A binder for this site on PTS sugar transporter subunit IIA, from an unclassified Candidatus Epulonipiscium, had to satisfy several kinds of chemistry at once. Nonpolar side chains sought cover from water, charged groups lay close beside them, and an exposed strand offered backbone hydrogen bonds. All structures here were predicted, and every verdict on binding was computed from them rather than measured.

Target sequence: MGLFNKQKGLLAPVSGQCISLRDVKDKVFSRLMLGDGIAIEPTECTVVAPADGTVEVVMNETEHTVGLKVRNDVEVLIHVGVNTSNLKGKGFKCLVKVGDKVKAGMPLIEFDKKIIEESGYKSTIIFIISDNHDQAINFKNETDIVIAGKDIVLDLECI

Starting binder, a 63-residue miniprotein: MLKFREYPDYFPPETIAEYKKNPKSEEPFKEGKERLREKGVSDEDIEIGQKFFVDNASDLQIR

Predicted starting complex, target first:
């Protein structure tokens, strides 16, 4: 019974290689202007919900960003690629709308890594805590390889 | 640091629309930028944030 309540962290939203957000070549992200987080170089093409929550943010035309409110009113943003708004939705399909309830592991965005990269853009996934709501946030090892919906990439702890 | 959902308060849709009519003028954003400076946001970060939200405002839906 108690085993189901041991998970306190956010799961990887995509399978791939974690890198430091500070190494992303876009100052909006690398200067933490939207919040601290981690980046993932994807090996798969589906973004999933990192936790149970409610969809708070979408991009209606470019379909490459989703924001969730998760446990303890923490808010997260998941942004696919760097400068990928320039693709104007090409290679992206957002599967959710503002107000939708989601479960951890539920698909949120499908993206075409080949189209993105052949167009000259990086498909790096940006995963940001946009409002920590007084939670202590502990990011995991920035060099880990992670599996979407399986591996914890950050812990949420009460202070 | 500003929360993501607070940024539209500093770059309201009407100010973005006015800016796009005459991008040489920063007058539509004067008040919003001053409020950001008062919160300690650097001028460089204000300009980066301005570009992000001007470029994405019509695309973003925030609950």
């Amino acid at each position: 019974m108690g085993l189901f309540n041991k998970q306190k962290g956010l799961l990887a939203p995509v399978s791939g290689q974690c890198i430091s957000l500070r190494d992303v070549k876009d100052k909006v992200f690398s200067r933490l202007m939207l919040g601290d987080g981690i980046a993932i170089e994807p090996t798969e093409c589906t973004v999933v919900a990192p936790a149970d929550g409610t969809v708070e943010v979408v991009m209606n035309e470019t379909e490459h960003t989703v924001g969730l409110k998760v446990r303890n009113d923490v808010e997260v943003l998941i942004h696919v690629g760097v400068n990928t708004s320039n693709l104007k939705g090409k290679g992206f399909k957002c599967l959710v709308k503002v107000g939708d309830k989601v479960k951890a592991g539920m698909p949120l965005i499908e993206f075409d890594k080949k189209i993105i990269e052949e167009s000259g853009y990086k498909s790096t996934i940006i995963f940001i805590i946009s409002d920590n709501h007084d939670q202590a946030i502990n990011f995991k090892n920035e060099t880990d390889i992670v599996i979407a919906g399986k591996d914890i990439v950050l812990d949420l702890e009460c202070i | 640091m500003l929360k993501f959902r607070e940024y539209p308060d500093y770059f309201p849709p009407e100010t973005i629309a006015e800016y796009k009519k005459n991008p040489k003028s920063e007058e539509p954003f004067k008040e919003g930028k001053e409020r950001l400076r008062e919160k300690g946001v650097s001028d460089e970060d204000i300009e980066i944030g301005q570009k992000f939200f001007v470029d994405n405002a019509s695309d973003l839906q925030i609950r």

The binder met the target through its first and fourth helices and a short C-terminal strand. Each mutant altered the binder and was compared with the baseline, the best design up to that point.

The Arg63→Tyr mutant was predicted to bind more weakly than the baseline. At the binder's C-terminus, tyrosine kept the backbone hydrogen bond to target Glu56 and the packing against that residue, Val98 and Gly99. Being uncharged, it gave up the salt bridge to Glu56, the likely cause of the decline.

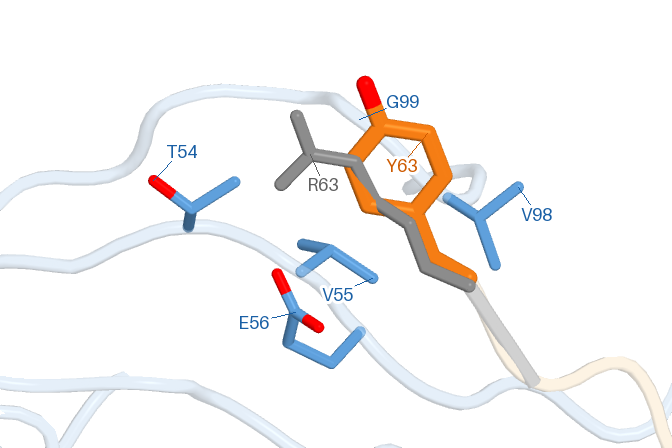
Arg63→Tyr near target Glu56, Val98 and Gly99, with the old side chain gray, the new one orange and target residues blue. Here and below, any dashes link polar atoms that lie close in one sampled model; a bond that most other predictions lack is treated as absent in the text.

Applied to the binder's strand, Leu60→Ala was predicted to be detrimental. Alanine still touched target Met59, but binder Asn56 no longer did, and binder Gln61 lost its hydrogen bond to target Asn60. The smaller side chain may have supported this region less well, despite new packing elsewhere.

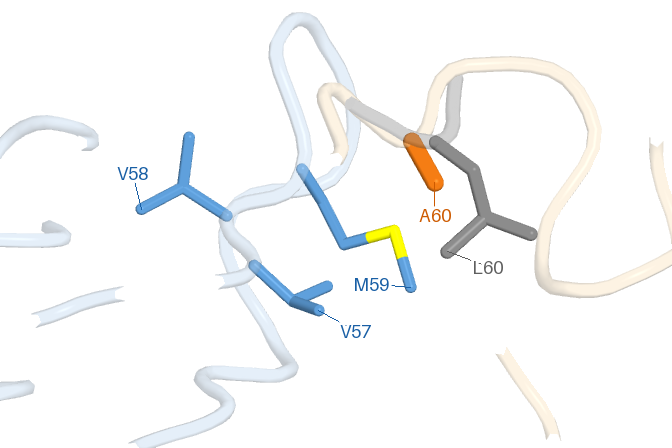
Leu60→Ala beside target Val57, Val58 and Met59.

The computed effect of Ile62→Lys was a large reduction in binding. Isoleucine had rested on target Val57, whereas the mutant could not be placed reliably on the target. A charge was presumably ill suited to this nonpolar contact between strands.

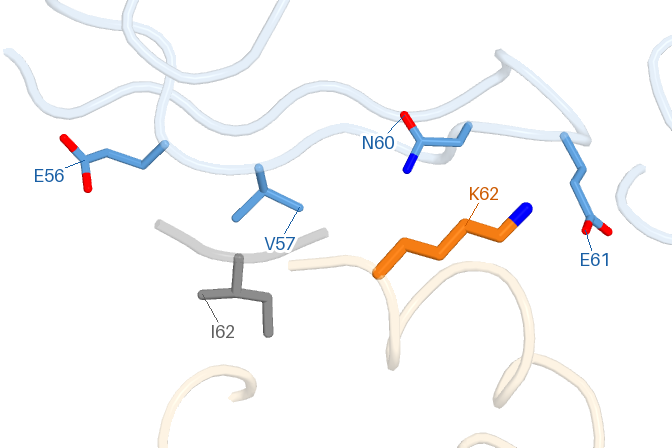
Ile62→Lys, overlaid on the baseline pose, near target Glu56, Val57, Asn60 and Glu61.

For Met1→Ile, modelled binding was on par with the baseline. The N-terminal methionine had lain against target Leu32 and Met33, while isoleucine found no lasting partner. That peripheral contact appeared dispensable.

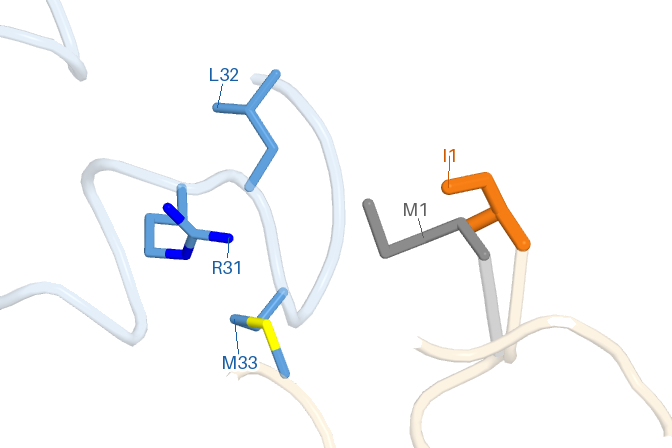
Met1→Ile near target Arg31, Leu32 and Met33.

In the first helix, Arg5→Ile was predicted to harm binding. Arginine had formed salt bridges with target Glu56 and Glu75, but isoleucine only grazed Glu75. A short hydrocarbon could not compensate the carboxylates, which probably explained the loss.

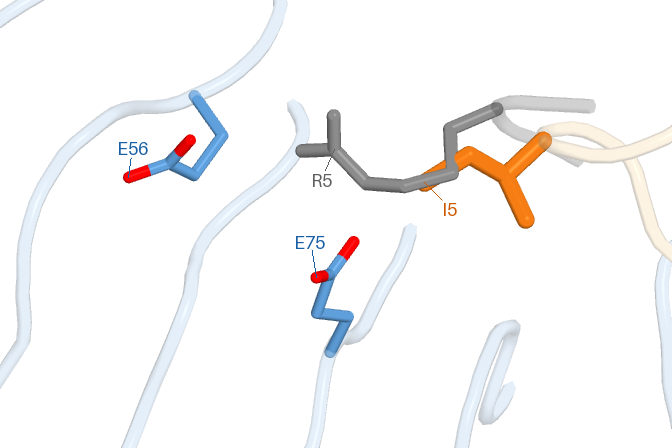
Arg5→Ile facing target Glu56 and Glu75.

Gln61→Tyr brought a steep fall in predicted binding, and no dependable complex emerged. From the binder's strand, glutamine had paired with the backbone of target Val58, packed against Val58 and Val98, and hydrogen-bonded to Asn60. A rigid ring may have been unable to fit where the flexible amide had.

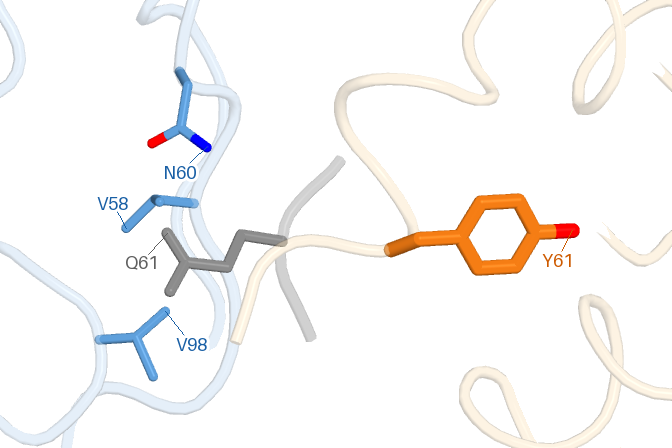
Gln61→Tyr, overlaid on the baseline pose, near target Val58, Asn60 and Val98.

The Tyr7→Leu mutant was expected to bind about as well as the baseline. In the first helix, tyrosine's hydrogen bond to the backbone of target Met33 gave way to a glancing contact with Leu34. Binder Leu2 picked up a backbone hydrogen bond to Met33, perhaps offsetting the loss.

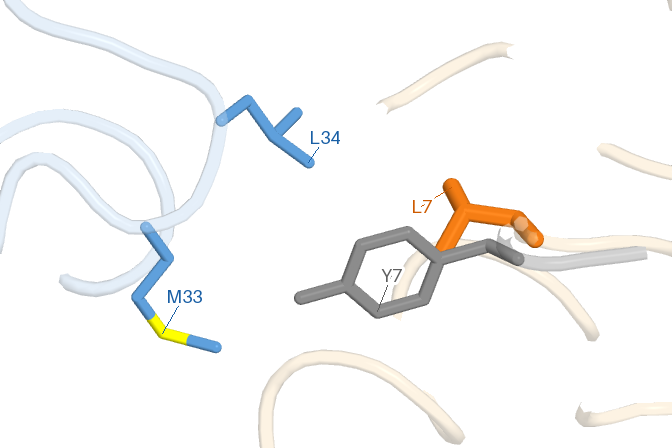
Tyr7→Leu beside target Met33 and Leu34.

In the fourth helix, Phe52→Ile was predicted to be detrimental. Phenylalanine had spanned target Val28 and Leu34, but isoleucine reached only Val28, and binder Ile48 lost touch with target Lys27. The smaller side chain seemed to underfill this hydrophobic patch.

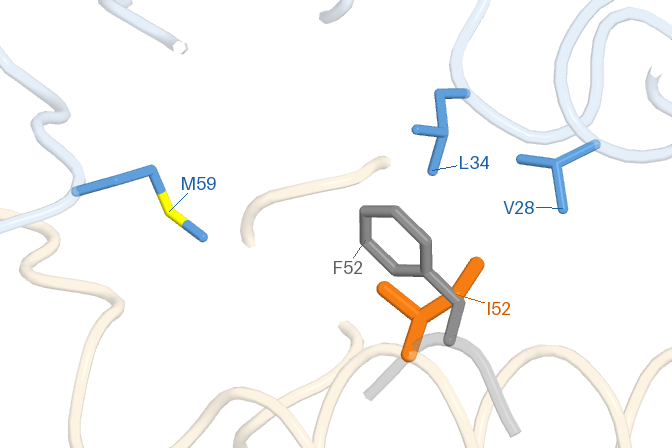
Phe52→Ile near target Val28, Leu34 and Met59.

The computed effect of Gly49→Ile was an improvement, and this mutant became the baseline. Glycine, also in the fourth helix, had scarcely reached target Met33, whereas isoleucine packed against it. Binder Tyr7 gained contact with target Leu34, while binder Met1 lost its packing. Added nonpolar burial was the likely benefit, and replacing glycine may also have steadied the helix.

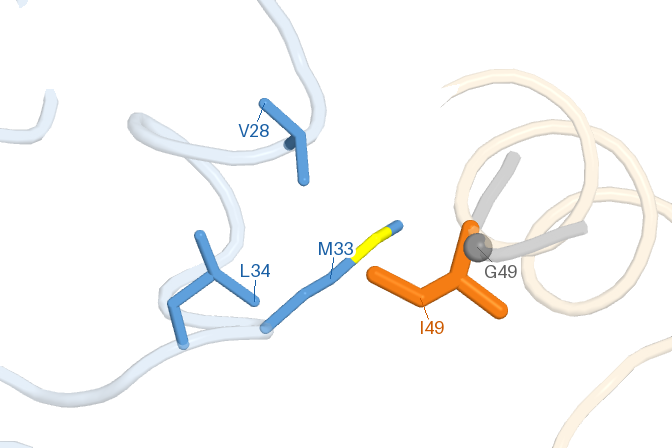
Gly49→Ile near target Val28, Met33 and Leu34.

With Ile49 in place, Leu60→Ala gave predicted binding comparable to the baseline. Contact with target Met59 persisted. Binder Phe4 and Tyr7 left target Leu34, but binder Met1 reached it and binder Phe52 met target Phe29, so gains and losses may have balanced.

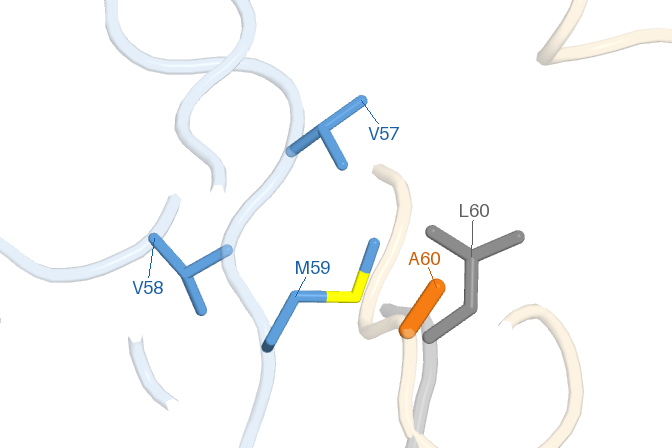
Leu60→Ala on the Ile49 baseline, beside target Val57, Val58 and Met59.

At the same position, Leu60→Asn was predicted to be unfavorable. Asparagine also touched target Met59, but neighboring binder Asp59 lost its own packing there and its backbone hydrogen bond to target Asn60. A polar amide was probably a poorer partner for methionine and may have unsettled the entry to the strand.

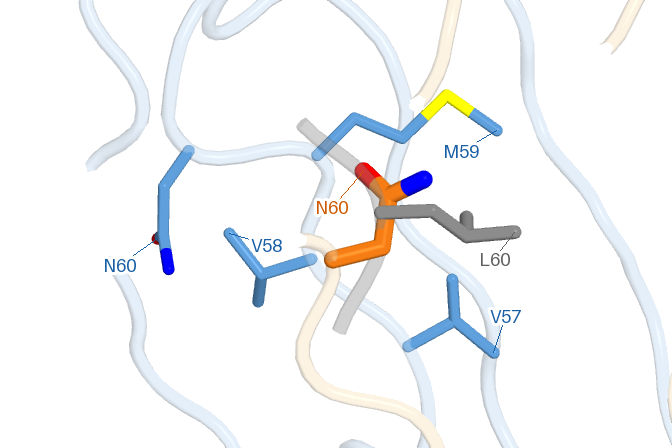
Leu60→Asn beside target Val57, Val58, Met59 and Asn60.

Phe52→Trp improved modelled binding and joined Ile49 in the baseline. The indole retained the contacts with target Val28 and Leu34 and extended to Met59, while binder Asn56 gained a hydrogen bond to target Ser85. The order of isoleucine, phenylalanine and tryptophan suggested that this patch rewarded a broad nonpolar surface.

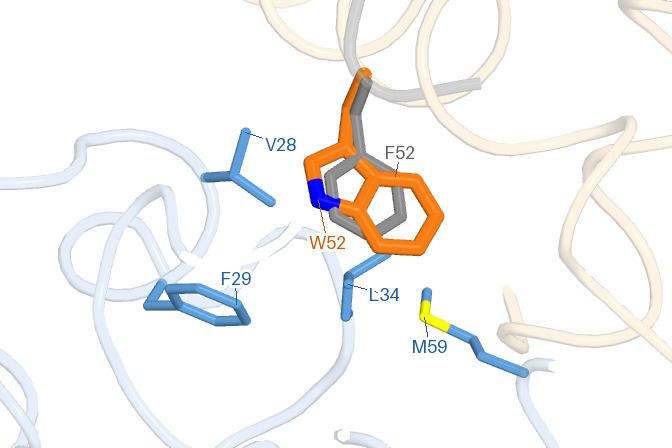
Phe52→Trp among target Val28, Phe29, Leu34 and Met59.

The Ile62→Val mutant was predicted to bind less strongly than the baseline. One carbon shorter, valine merely brushed target Glu56 and Val57, where isoleucine had packed against Val57. Binder Trp52 also exchanged target Met59 for Phe29. Position 62 apparently needed reach as well as nonpolar character.

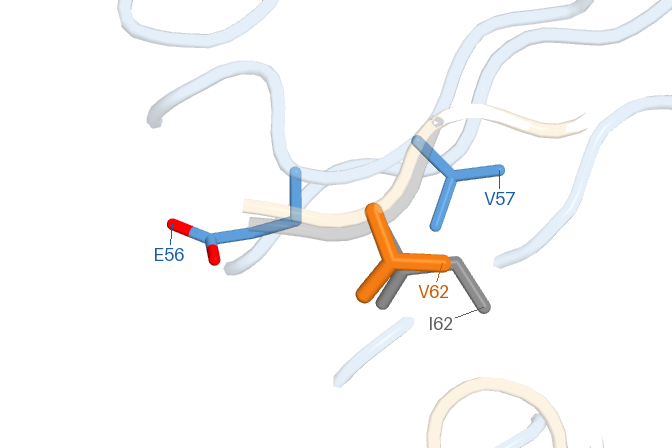
Ile62→Val beside target Glu56 and Val57.

Applied to the Trp52 baseline, Leu60→Ala was predicted to weaken binding. Alanine remained against target Met59, but binder Trp52 and Asn56 both lost contact with it, and binder Glu44 lost its salt bridge to target Lys27. Thinner coverage of the methionine may have contributed.

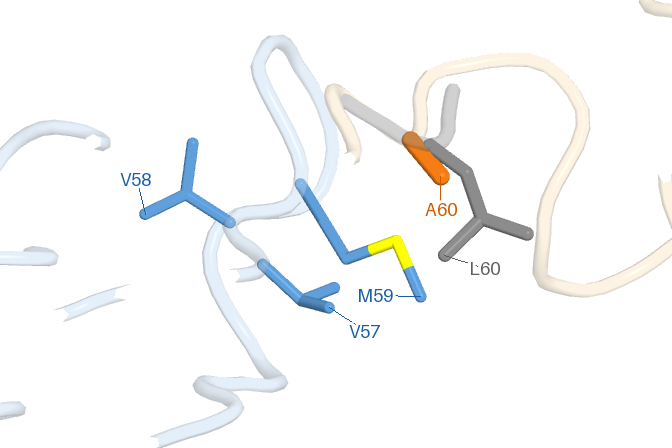
Leu60→Ala on the Trp52 baseline, beside target Val57, Val58 and Met59.

The computed effect of Tyr10→Ile was a gain in binding, and the mutation was carried forward. Neither side chain at this first-helix position made steady contact with the target. Elsewhere, binder Met1, Arg5 and Trp52 gained packing against target Met33, Glu75 and Phe29, respectively, while binder Tyr7 lost its hold. These shifts did not clearly explain the result, which may have arisen within the binder's own fold.

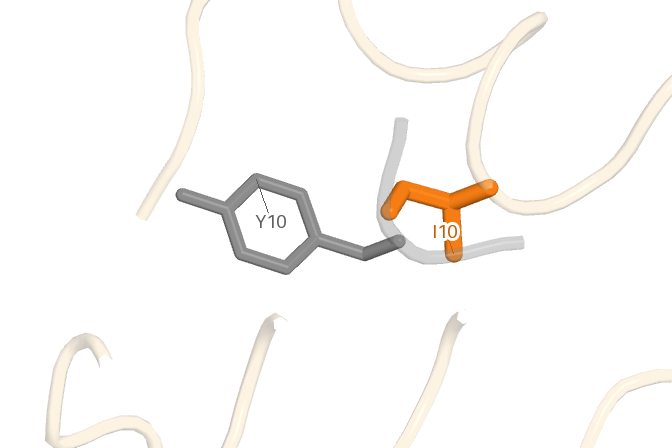
Tyr10→Ile, with no target residue close enough to be drawn.

With Ile10 also present, the Leu60→Ala mutant was predicted to bind far more weakly than the baseline. Alanine touched target Met59 as leucine had, and the contacts did not account for so large a drop. The cost of this mutation thus seemed to depend on the surrounding sequence.

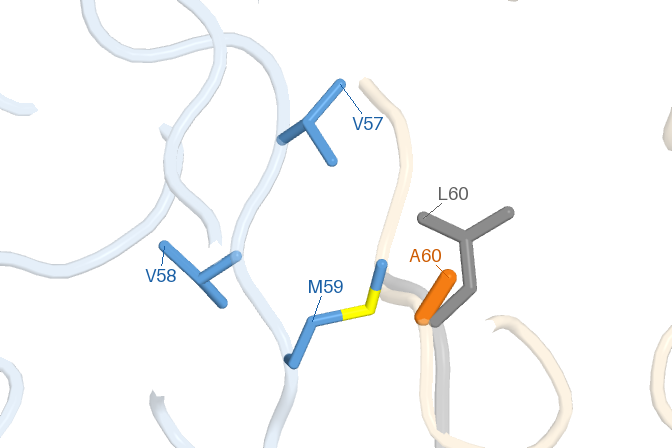
Leu60→Ala on the Ile10 baseline, beside target Val57, Val58 and Met59.

The best design overall was Tyr10→Ile/Gly49→Ile/Phe52→Trp, with a confidently modelled interface and predicted binding far stronger than at the start.

Final binder: MLKFREYPDIFPPETIAEYKKNPKSEEPFKEGKERLREKGVSDEDIEIIQKWFVDNASDLQIR

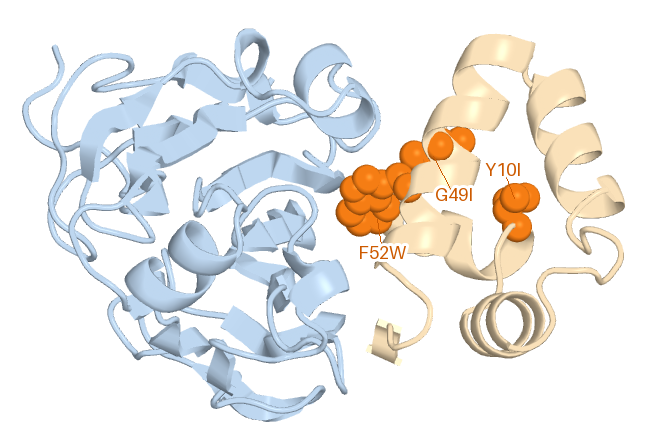
The final complex, with the target pale blue, the binder pale orange and the side chains that differ from the start as orange spheres.

The predictions favored a binder that covered the target's hydrophobic patch while pairing with its exposed strand. On the fourth helix, they preferred a large aromatic at position 52, finally lying over target Val28, Phe29 and Leu34, and isoleucine rather than glycine at 49, near target Met33 and Leu34. Along the binder's strand, they favored leucine at 60 against target Met59, glutamine at 61 for its hydrogen bond to target Asn60, and isoleucine at 62 against target Val57. Arginines at binder positions 5 and 63 complemented the acidic region formed by target Glu56 and Glu75. Binder positions 1 and 7 tolerated the substitutions tried, and isoleucine was preferred at 10, away from the interface.

The changes to avoid, by the same predictions, were removing either positive charge, shrinking the side chains at 52, 60 or 62, and placing asparagine at 60, tyrosine at 61 or lysine at 62.